A surface rich in arginine and lysine poses an awkward problem: a binder must displace water from its nonpolar patches while leaving the nearby charges paired or solvated. The target here, a Myb/SANT-like domain-containing protein from Gossypium, presents such a surface to an 82-residue minibinder. All structures and outcomes below are computed predictions, not assay results.

Target: MGIRAKSNLDRSRTIWTPEMDRYFIDLMLEQLNKGNRFDDHVFSKTAWMNMNSSFNERFKFEYEMDVLKNRHKTLRNLYKAVKNLLNQKGFNWDSTRQMVIAENKIWDEFIKVNPDVRPYRVKTIPYYDDLGIIYGDNSARKKGNDSSLILLGLKFGGPL

Starting binder: GLTPEERREAKRRRLQREAPIEKAELLRLADKLLAMEEHRDRRTGAGAGIDPAEERAIAAVAEEFDQALNRYTDPLTELENL

Modelled complex:
């Protein structure tokens, strides 16, 4: 029995594993490559149906789509938190260790004001670049987003 | 059986009760992992080589930490949606 955790079939709570996260991220990347995501980072209903079907088949679950949608929000929040941390002076990405790094003094000072970032000091995120592909802000990624981009003519399309 | 509203409220109360417990365990593991990594870094910085047993111990705590992070972050997302 081990930890008093409810089974994966318990509708009150789903326990996500690294293997489930990896597969789900791959599904999102696949749908993005097929063009099944709108410019506002919203996957189409067909994309969600396909991902949910593939996920359930891979792991032998019978989850409704809301389970994946909830994890999608959690992964997006993880990405945003790390991106915001990397925007702070003294914080850098270590591509070998796949984690945020900074000098101990910088971590200590930042955590005093922002205690909720403490876990990110030790968190390895091997899929961070993939989350950037899925959730990245096109304007932020194109920092030279000069008026020639048109209003940025090579972007995903008109206003939403 | 419970109404949909009663089920949502029961879920909210359970998540609110459980989240601080999971947060405390997550922070304990984060501190433990940091201390182990700092000890390794001091030892290797003093010229000692890689110790495979130390690396295995760090990896095991990192796995515990990852599991605790997942147990903590899903309830937070669910609470935001309730």
């Amino acid at each position: 029995m081990g930890i008093r955790a409810k089974s994966n079939l318990d509708r009150s709570r789903t326990i996500w594993t690294p293997e489930m996260d990896r597969y789900f991220i791959d599904l999102m990347l696949e749908q993005l490559n097929k063009g099944n995501r709108f410019d506002d980072h919203v996957f189409s209903k067909t994309a969600w149906m396909n991902m949910n079907s593939s996920f359930n088949e891979r792991f032998k679950f019978e989850y409704e789509m809301d389970v994946l949608k909830n994890r999608h929000k959690t992964l997006r929040n993880l990405y945003k938190a790390v991106k915001n941390l990397l925007n702070q002076k003294g914080f850098n990405w270590d591509s070998t260790r796949q984690m945020v790094i900074a000098e101990n003094k910088i971590w200590d000072e930042f955590i005093k004001v922002n205690p909720d970032v403490r876990p990110y000091r030790v968190k390895t995120i091997p899929y961070y670049d993939d989350l950037g592909i899925i959730y990245g802000d096109n304007s932020a990624r194109k920092k030279g987003n000069d008026s020639s981009l048109i209003l940025l003519g090579l972007k995903f399309g008109g206003p939403l | 059986g419970l109404t949909p509203e009663e089920r949502r409220e029961a879920k909210r109360r359970r998540l609110q009760r459980e989240a601080p417990i999971e947060k405390a365990e997550l922070l304990r593991l984060a501190d433990k992992l940091l201390a182990m990594e700092e000890h390794r870094d001091r030892r290797t910085g003093a010229g000692a080589g890689i110790d495979p047993a130390e690396e295995r111990a760090i990896a095991a705590v990192a796995e515990e930490f990852d599991q605790a992070l997942n147990r903590y972050t899903d309830p937070l997302t669910e609470l935001e949606n309730l």

Each mutant is made from the incumbent, the best design so far, and compared with it. Replacements are always in the binder.

## Asp31 to Gln

For the Asp31 to Gln mutant, we'd expect binding to be far weaker than the starting design's. Asp31, on the binder's first helix, forms a salt bridge with target Arg118, which a neutral amide cannot reproduce. The mutant cannot be placed reliably on the target, so blaming the lost charge is an inference.

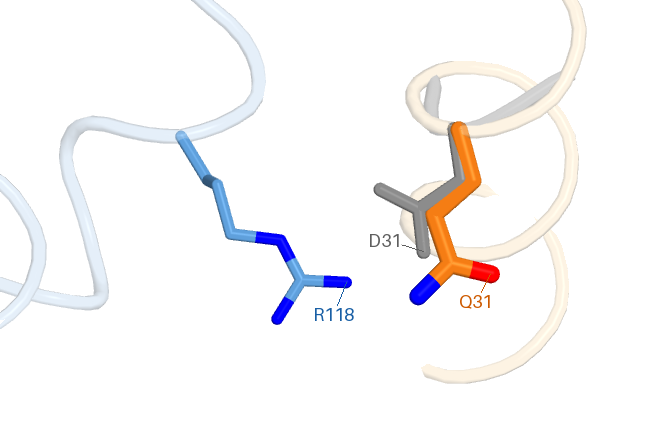
Asp31 to Gln, overlaid on the earlier pose, with the old side chain gray, the new one orange and target Arg118 blue. In every panel, a dashed line is a polar contact in that particular model; some don't hold up in repeat predictions, and the text doesn't count them.

## Lys11 to Met, Glu22 to Gly

With Lys11 to Met and Glu22 to Gly, predicted binding deteriorates sharply. Met11 finds target Leu9 where lysine had no steady partner, Gly22 gives up a faint contact with target Arg13, and the binder shifts. Glycine may destabilize the first helix, though neither replacement is tested alone.

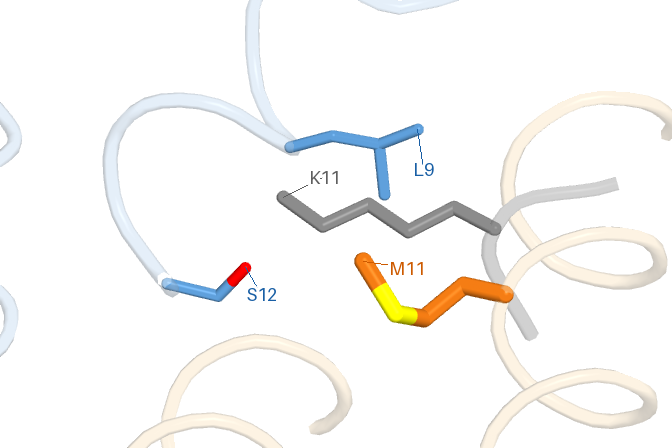
Lys11 to Met, with target Leu9 and Ser12.

## Glu37 to Arg

After Glu37 to Arg, the binder is predicted to bind tighter. Glutamate only grazes target Val122, whereas arginine donates a hydrogen bond to its backbone. The pose adjusts, and binder Arg40 no longer lies near the like charge of target Arg97. Both effects may help, and Arg37 is carried forward.

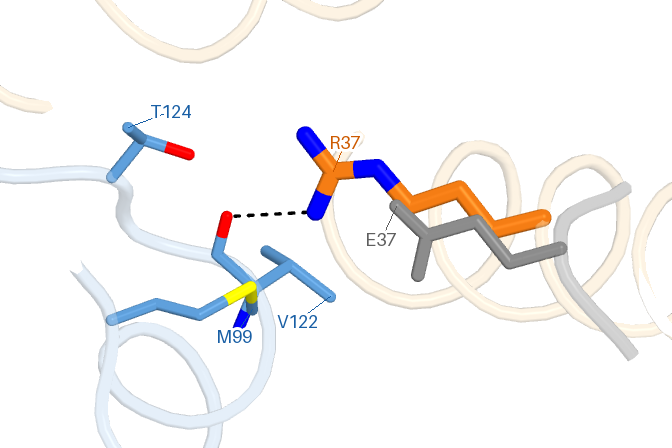
Glu37 to Arg, with target Met99, Val122 and Thr124.

## Phe65 to Gln, Thr73 to Phe

Computed affinity following Phe65 to Gln and Thr73 to Phe turns out far lower. On the second helix, Phe65 rests against target Pro119, Val122 and Lys123, while Thr73 hardly reaches target Thr74. The mutant has no dependable pose. Losing the ring at 65 is a plausible cause, but added bulk at 73 may contribute.

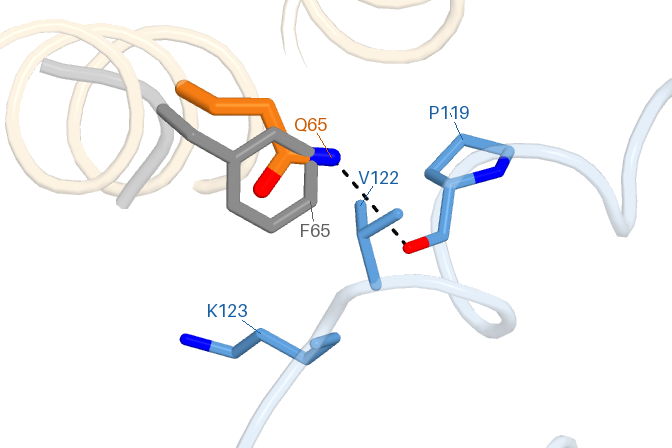
Phe65 to Gln, with target Pro119, Val122 and Lys123.

## Leu27 to Val, Arg37 to Val

For Leu27 to Val with Arg37 to Val, we'd expect weaker binding than the incumbent's. Leu27 lies against target Arg118 and Pro119, but valine merely brushes the arginine. Val37 cannot make the hydrogen bond to target Val122, and the pose moves. Either loss could account for the decline.

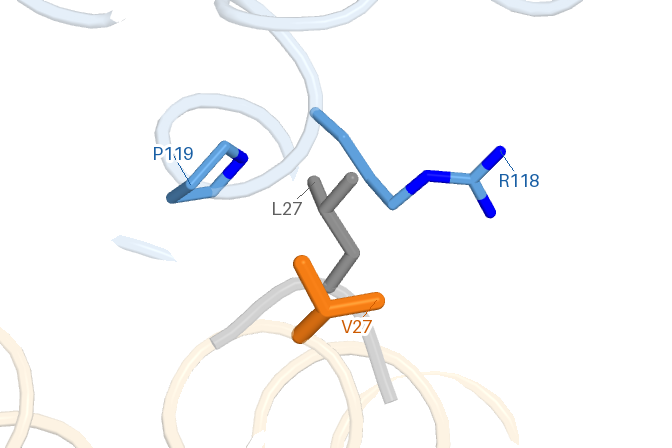
Leu27 to Val, with target Arg118 and Pro119.

## Leu69 to Phe

For the Leu69 to Phe mutant, modelled binding improves. Leucine meets only target Lys123. With some repositioning of the binder, phenylalanine also reaches target Leu78, Pro119 and Tyr120, suggesting that the ring fills a largely nonpolar recess. Phe69 joins the incumbent.

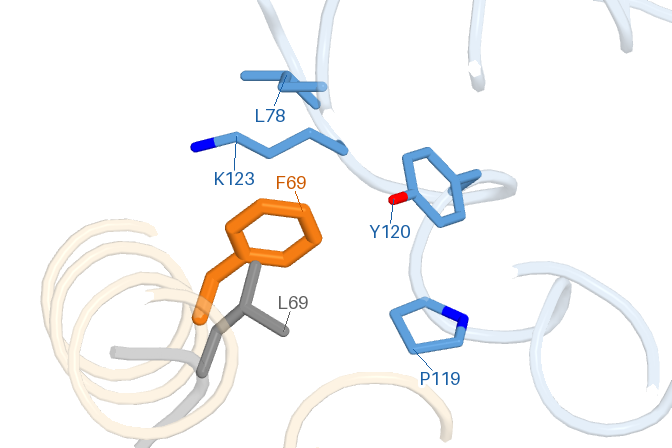
Leu69 to Phe, with target Leu78, Pro119, Tyr120 and Lys123.

## Leu27 to Phe, Asp74 to Glu

After Leu27 to Phe and Asp74 to Glu, the binder is expected to bind much as before. In a shifted pose, Phe27 adds target Pro115 and Asp116 to leucine's contacts. Glu74 keeps aspartate's hydrogen bonds to target Asn70 and Thr74 and its salt bridge with target Arg71, adding a backbone hydrogen bond to that asparagine and packing against that arginine. The extra contacts bring no evident advantage, and neither replacement is kept.

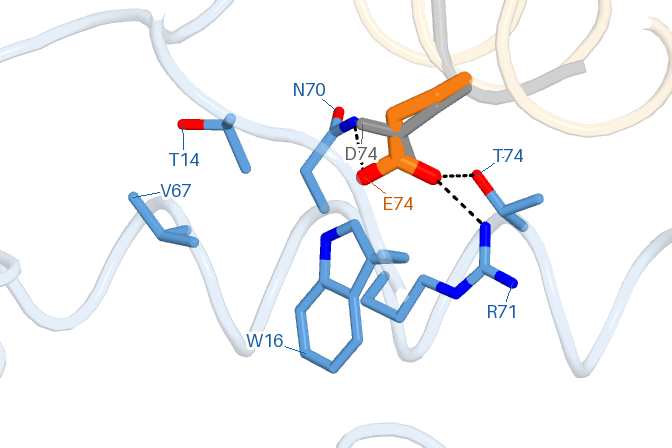
Asp74 to Glu, with target residues including Asn70, Arg71 and Thr74.

## Leu27 to Phe

Predicted affinity following Leu27 to Phe alone is essentially unchanged. The ring covers target Arg118 and Pro119, as leucine does, and extends to target Asp116. Leucine may already supply most of the useful burial, and it stays.

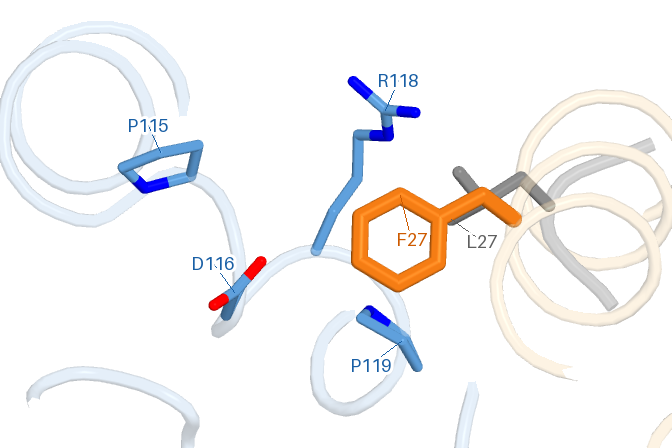
Leu27 to Phe, with target Pro115, Asp116, Arg118 and Pro119.

## Asp74 to Glu

For Asp74 to Glu alone, we'd expect binding on par with the incumbent's. Either carboxylate engages target Asn70, Arg71 and Thr74, so the site appears tolerant of chain length. Glutamate adds packing against the arginine, while binder Glu18 loses a salt bridge with target Arg13. Asp74 remains.

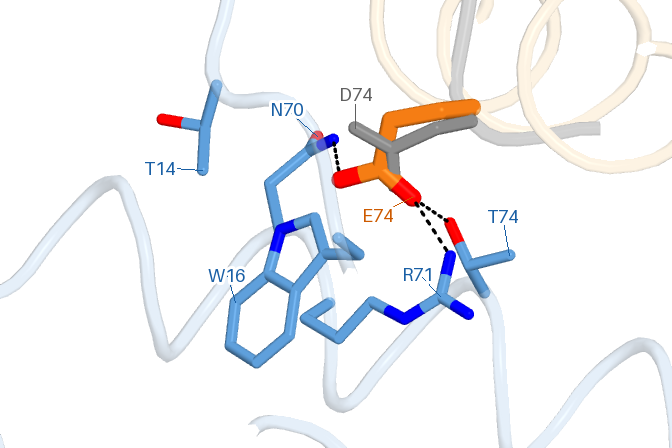
Asp74 to Glu, with target Thr14, Trp16, Asn70, Arg71 and Thr74.

## Arg71 to Thr

With binder Arg71 to Thr, predicted binding persists about unchanged. Both residues make a backbone hydrogen bond with target Arg13, which may explain why the side chain matters so little. The incumbent stands.

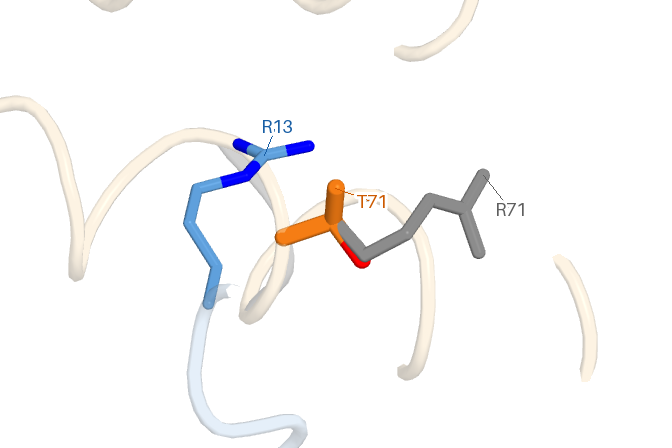
Binder Arg71 to Thr, with target Arg13.

## Leu27 to Phe, Pro75 to Ile

After Leu27 to Phe and Pro75 to Ile, the binder is predicted to bind tighter. Phe27 spreads beyond target Arg118 and Pro119 to Pro115 and Asp116, while Ile75, like proline, only skims target Arg13. Elsewhere, binder Glu80 and Asn81 gain hydrogen bonds to target Asn77 and Asn70, respectively.

Because Phe27 alone makes little difference, the gain seems to need the change at 75, by itself or in combination. Removing proline may let the second helix settle against the target. Both replacements are carried forward.

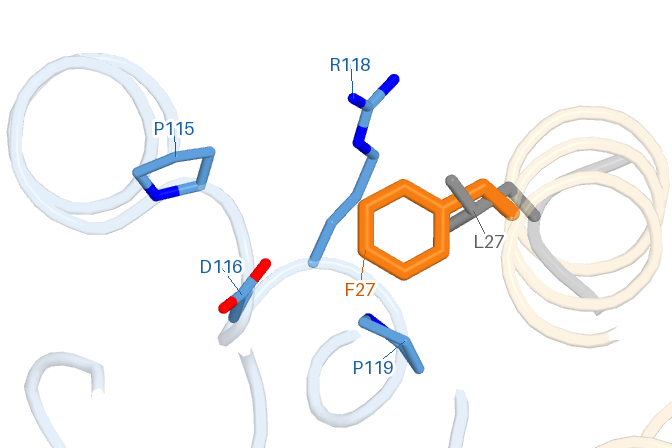
Leu27 to Phe, with target Pro115, Asp116, Arg118 and Pro119.

## Asp31 to Gln, Phe65 to Tyr

Computed affinity following Asp31 to Gln and Phe65 to Tyr turns out lower. Tyr65 preserves the ring's contacts and adds a hydrogen bond to the backbone of target Pro119, but Gln31 trades the salt bridge with target Arg118 for a glancing contact. Given the earlier result for Gln31 alone, the missing charge is the likelier cause.

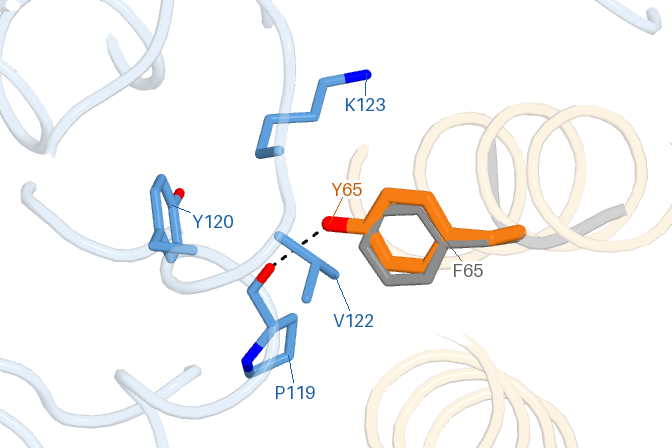
Phe65 to Tyr, with target Pro119, Tyr120, Val122 and Lys123.

## Thr73 to Ser

For the Thr73 to Ser mutant, we'd expect binding comparable to the incumbent's. Both side chains make only marginal contact with target Thr74. Binder Asp74 loses its hydrogen bond to that residue, apparently at little cost. Serine is not adopted.

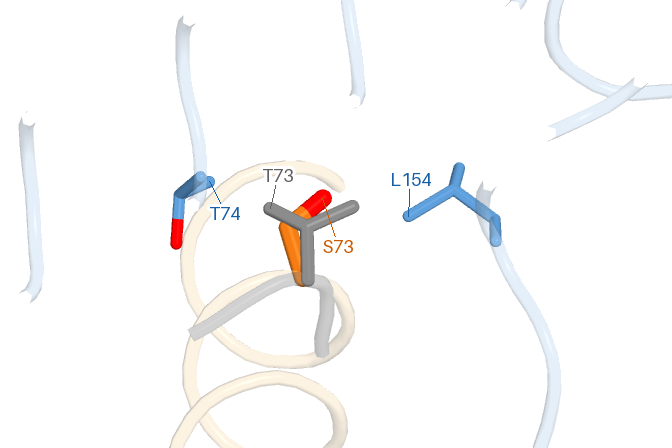
Thr73 to Ser, with target Thr74 and Leu154.

## Tyr72 to Phe

With Tyr72 to Phe, modelled binding stays about level. Removing the hydroxyl eliminates a hydrogen bond to the backbone of target Phe156 and leaves no persistent contact. That bond may be worth little more than the bonds to water it replaces. The incumbent keeps Tyr72.

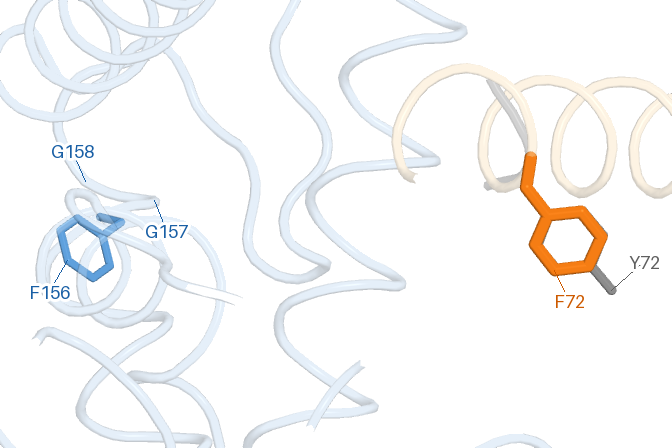
Tyr72 to Phe, with target Phe156, Gly157 and Gly158.

## Glu38 to Ile, Phe69 to Val

After Glu38 to Ile and Phe69 to Val, the binder is expected to bind more loosely. Ile38 loses faint contacts with target Asn104 and Arg121, and Val69 retains only target Lys123. As the pose shifts, binder Gln67 gains a hydrogen bond to the backbone of target Trp16, and binder Asp74 loses one to target Thr74. Vacating the recess at 69 probably matters most, although that change is not isolated.

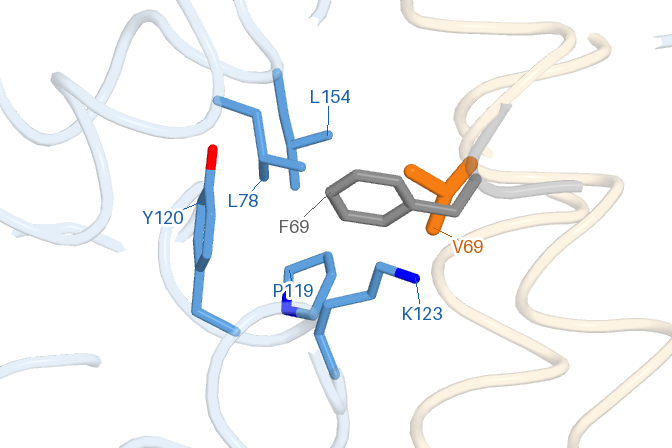
Phe69 to Val, with target Leu78, Pro119, Tyr120, Lys123 and Leu154.

## Ile75 to Asp

Predicted affinity following Ile75 to Asp is roughly unchanged. Aspartate turns a slight contact with target Arg13 into a salt bridge, but binder Glu80 and Asn81 lose their hydrogen bonds to target Asn77 and Asn70. These effects may cancel, and Ile75 stays.

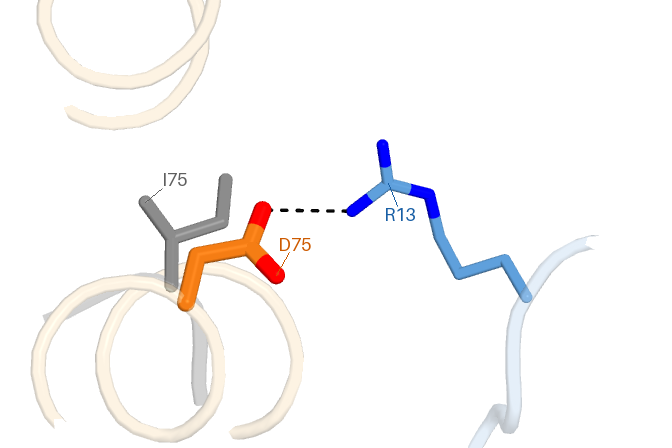
Ile75 to Asp, with target Arg13.

## Leu76 to Ile

For the Leu76 to Ile mutant, we'd expect binding on par with the incumbent's. Leucine leans on target Lys155 and Phe156, and its isomer only on the latter, suggesting that the lysine contact is dispensable. Leu76 is retained.

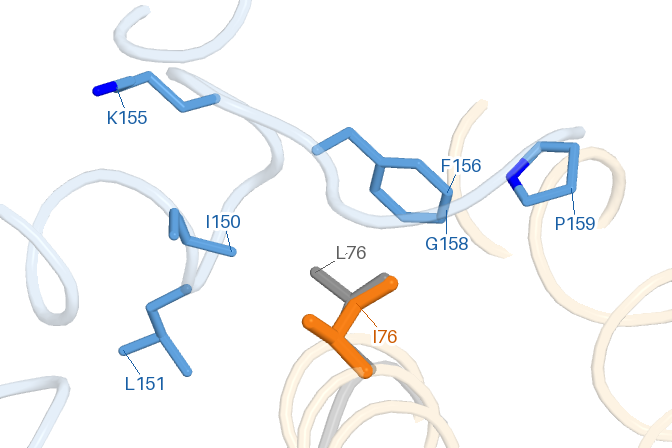
Leu76 to Ile, with target residues including Lys155 and Phe156.

## What the target asks of a binder

The best design carries Leu27 to Phe, Glu37 to Arg, Leu69 to Phe and Pro75 to Ile. Its interface is modelled with confidence, and its predicted binding is far better than the starting design's.

Final binder: GLTPEERREAKRRRLQREAPIEKAELFRLADKLLAMREHRDRRTGAGAGIDPAEERAIAAVAEEFDQAFNRYTDILTELENL

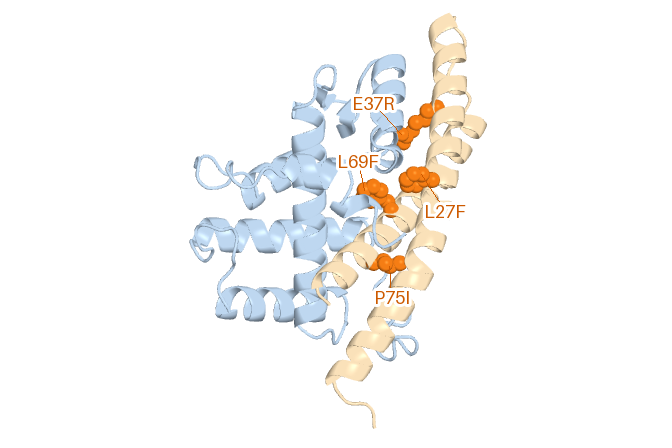
The final complex, with the target pale blue, the binder pale orange and side chains that differ from the start as orange spheres.

The predictions favor a nonpolar core over target Pro119, Val122 and Lys123. This means aromatic rings at binder positions 65 and 69 and a large hydrophobic residue at 27, alongside the binder's unvaried Leu26, Leu33 and Leu34.

Around that core, they favor a carboxylate at 31 for target Arg118 and arginine at 37 for the backbone of target Val122. Either acidic residue at 74 serves target Arg71, and isoleucine or aspartate at 75 appears preferable to proline. Binder positions 71, 72, 73 and 76 tolerate the single replacements tried.

The clearest change to avoid is neutralizing Asp31. Paired replacements also caution, less directly, against valine at 27, 37 or 69, glutamine at 65 and glycine within the first helix.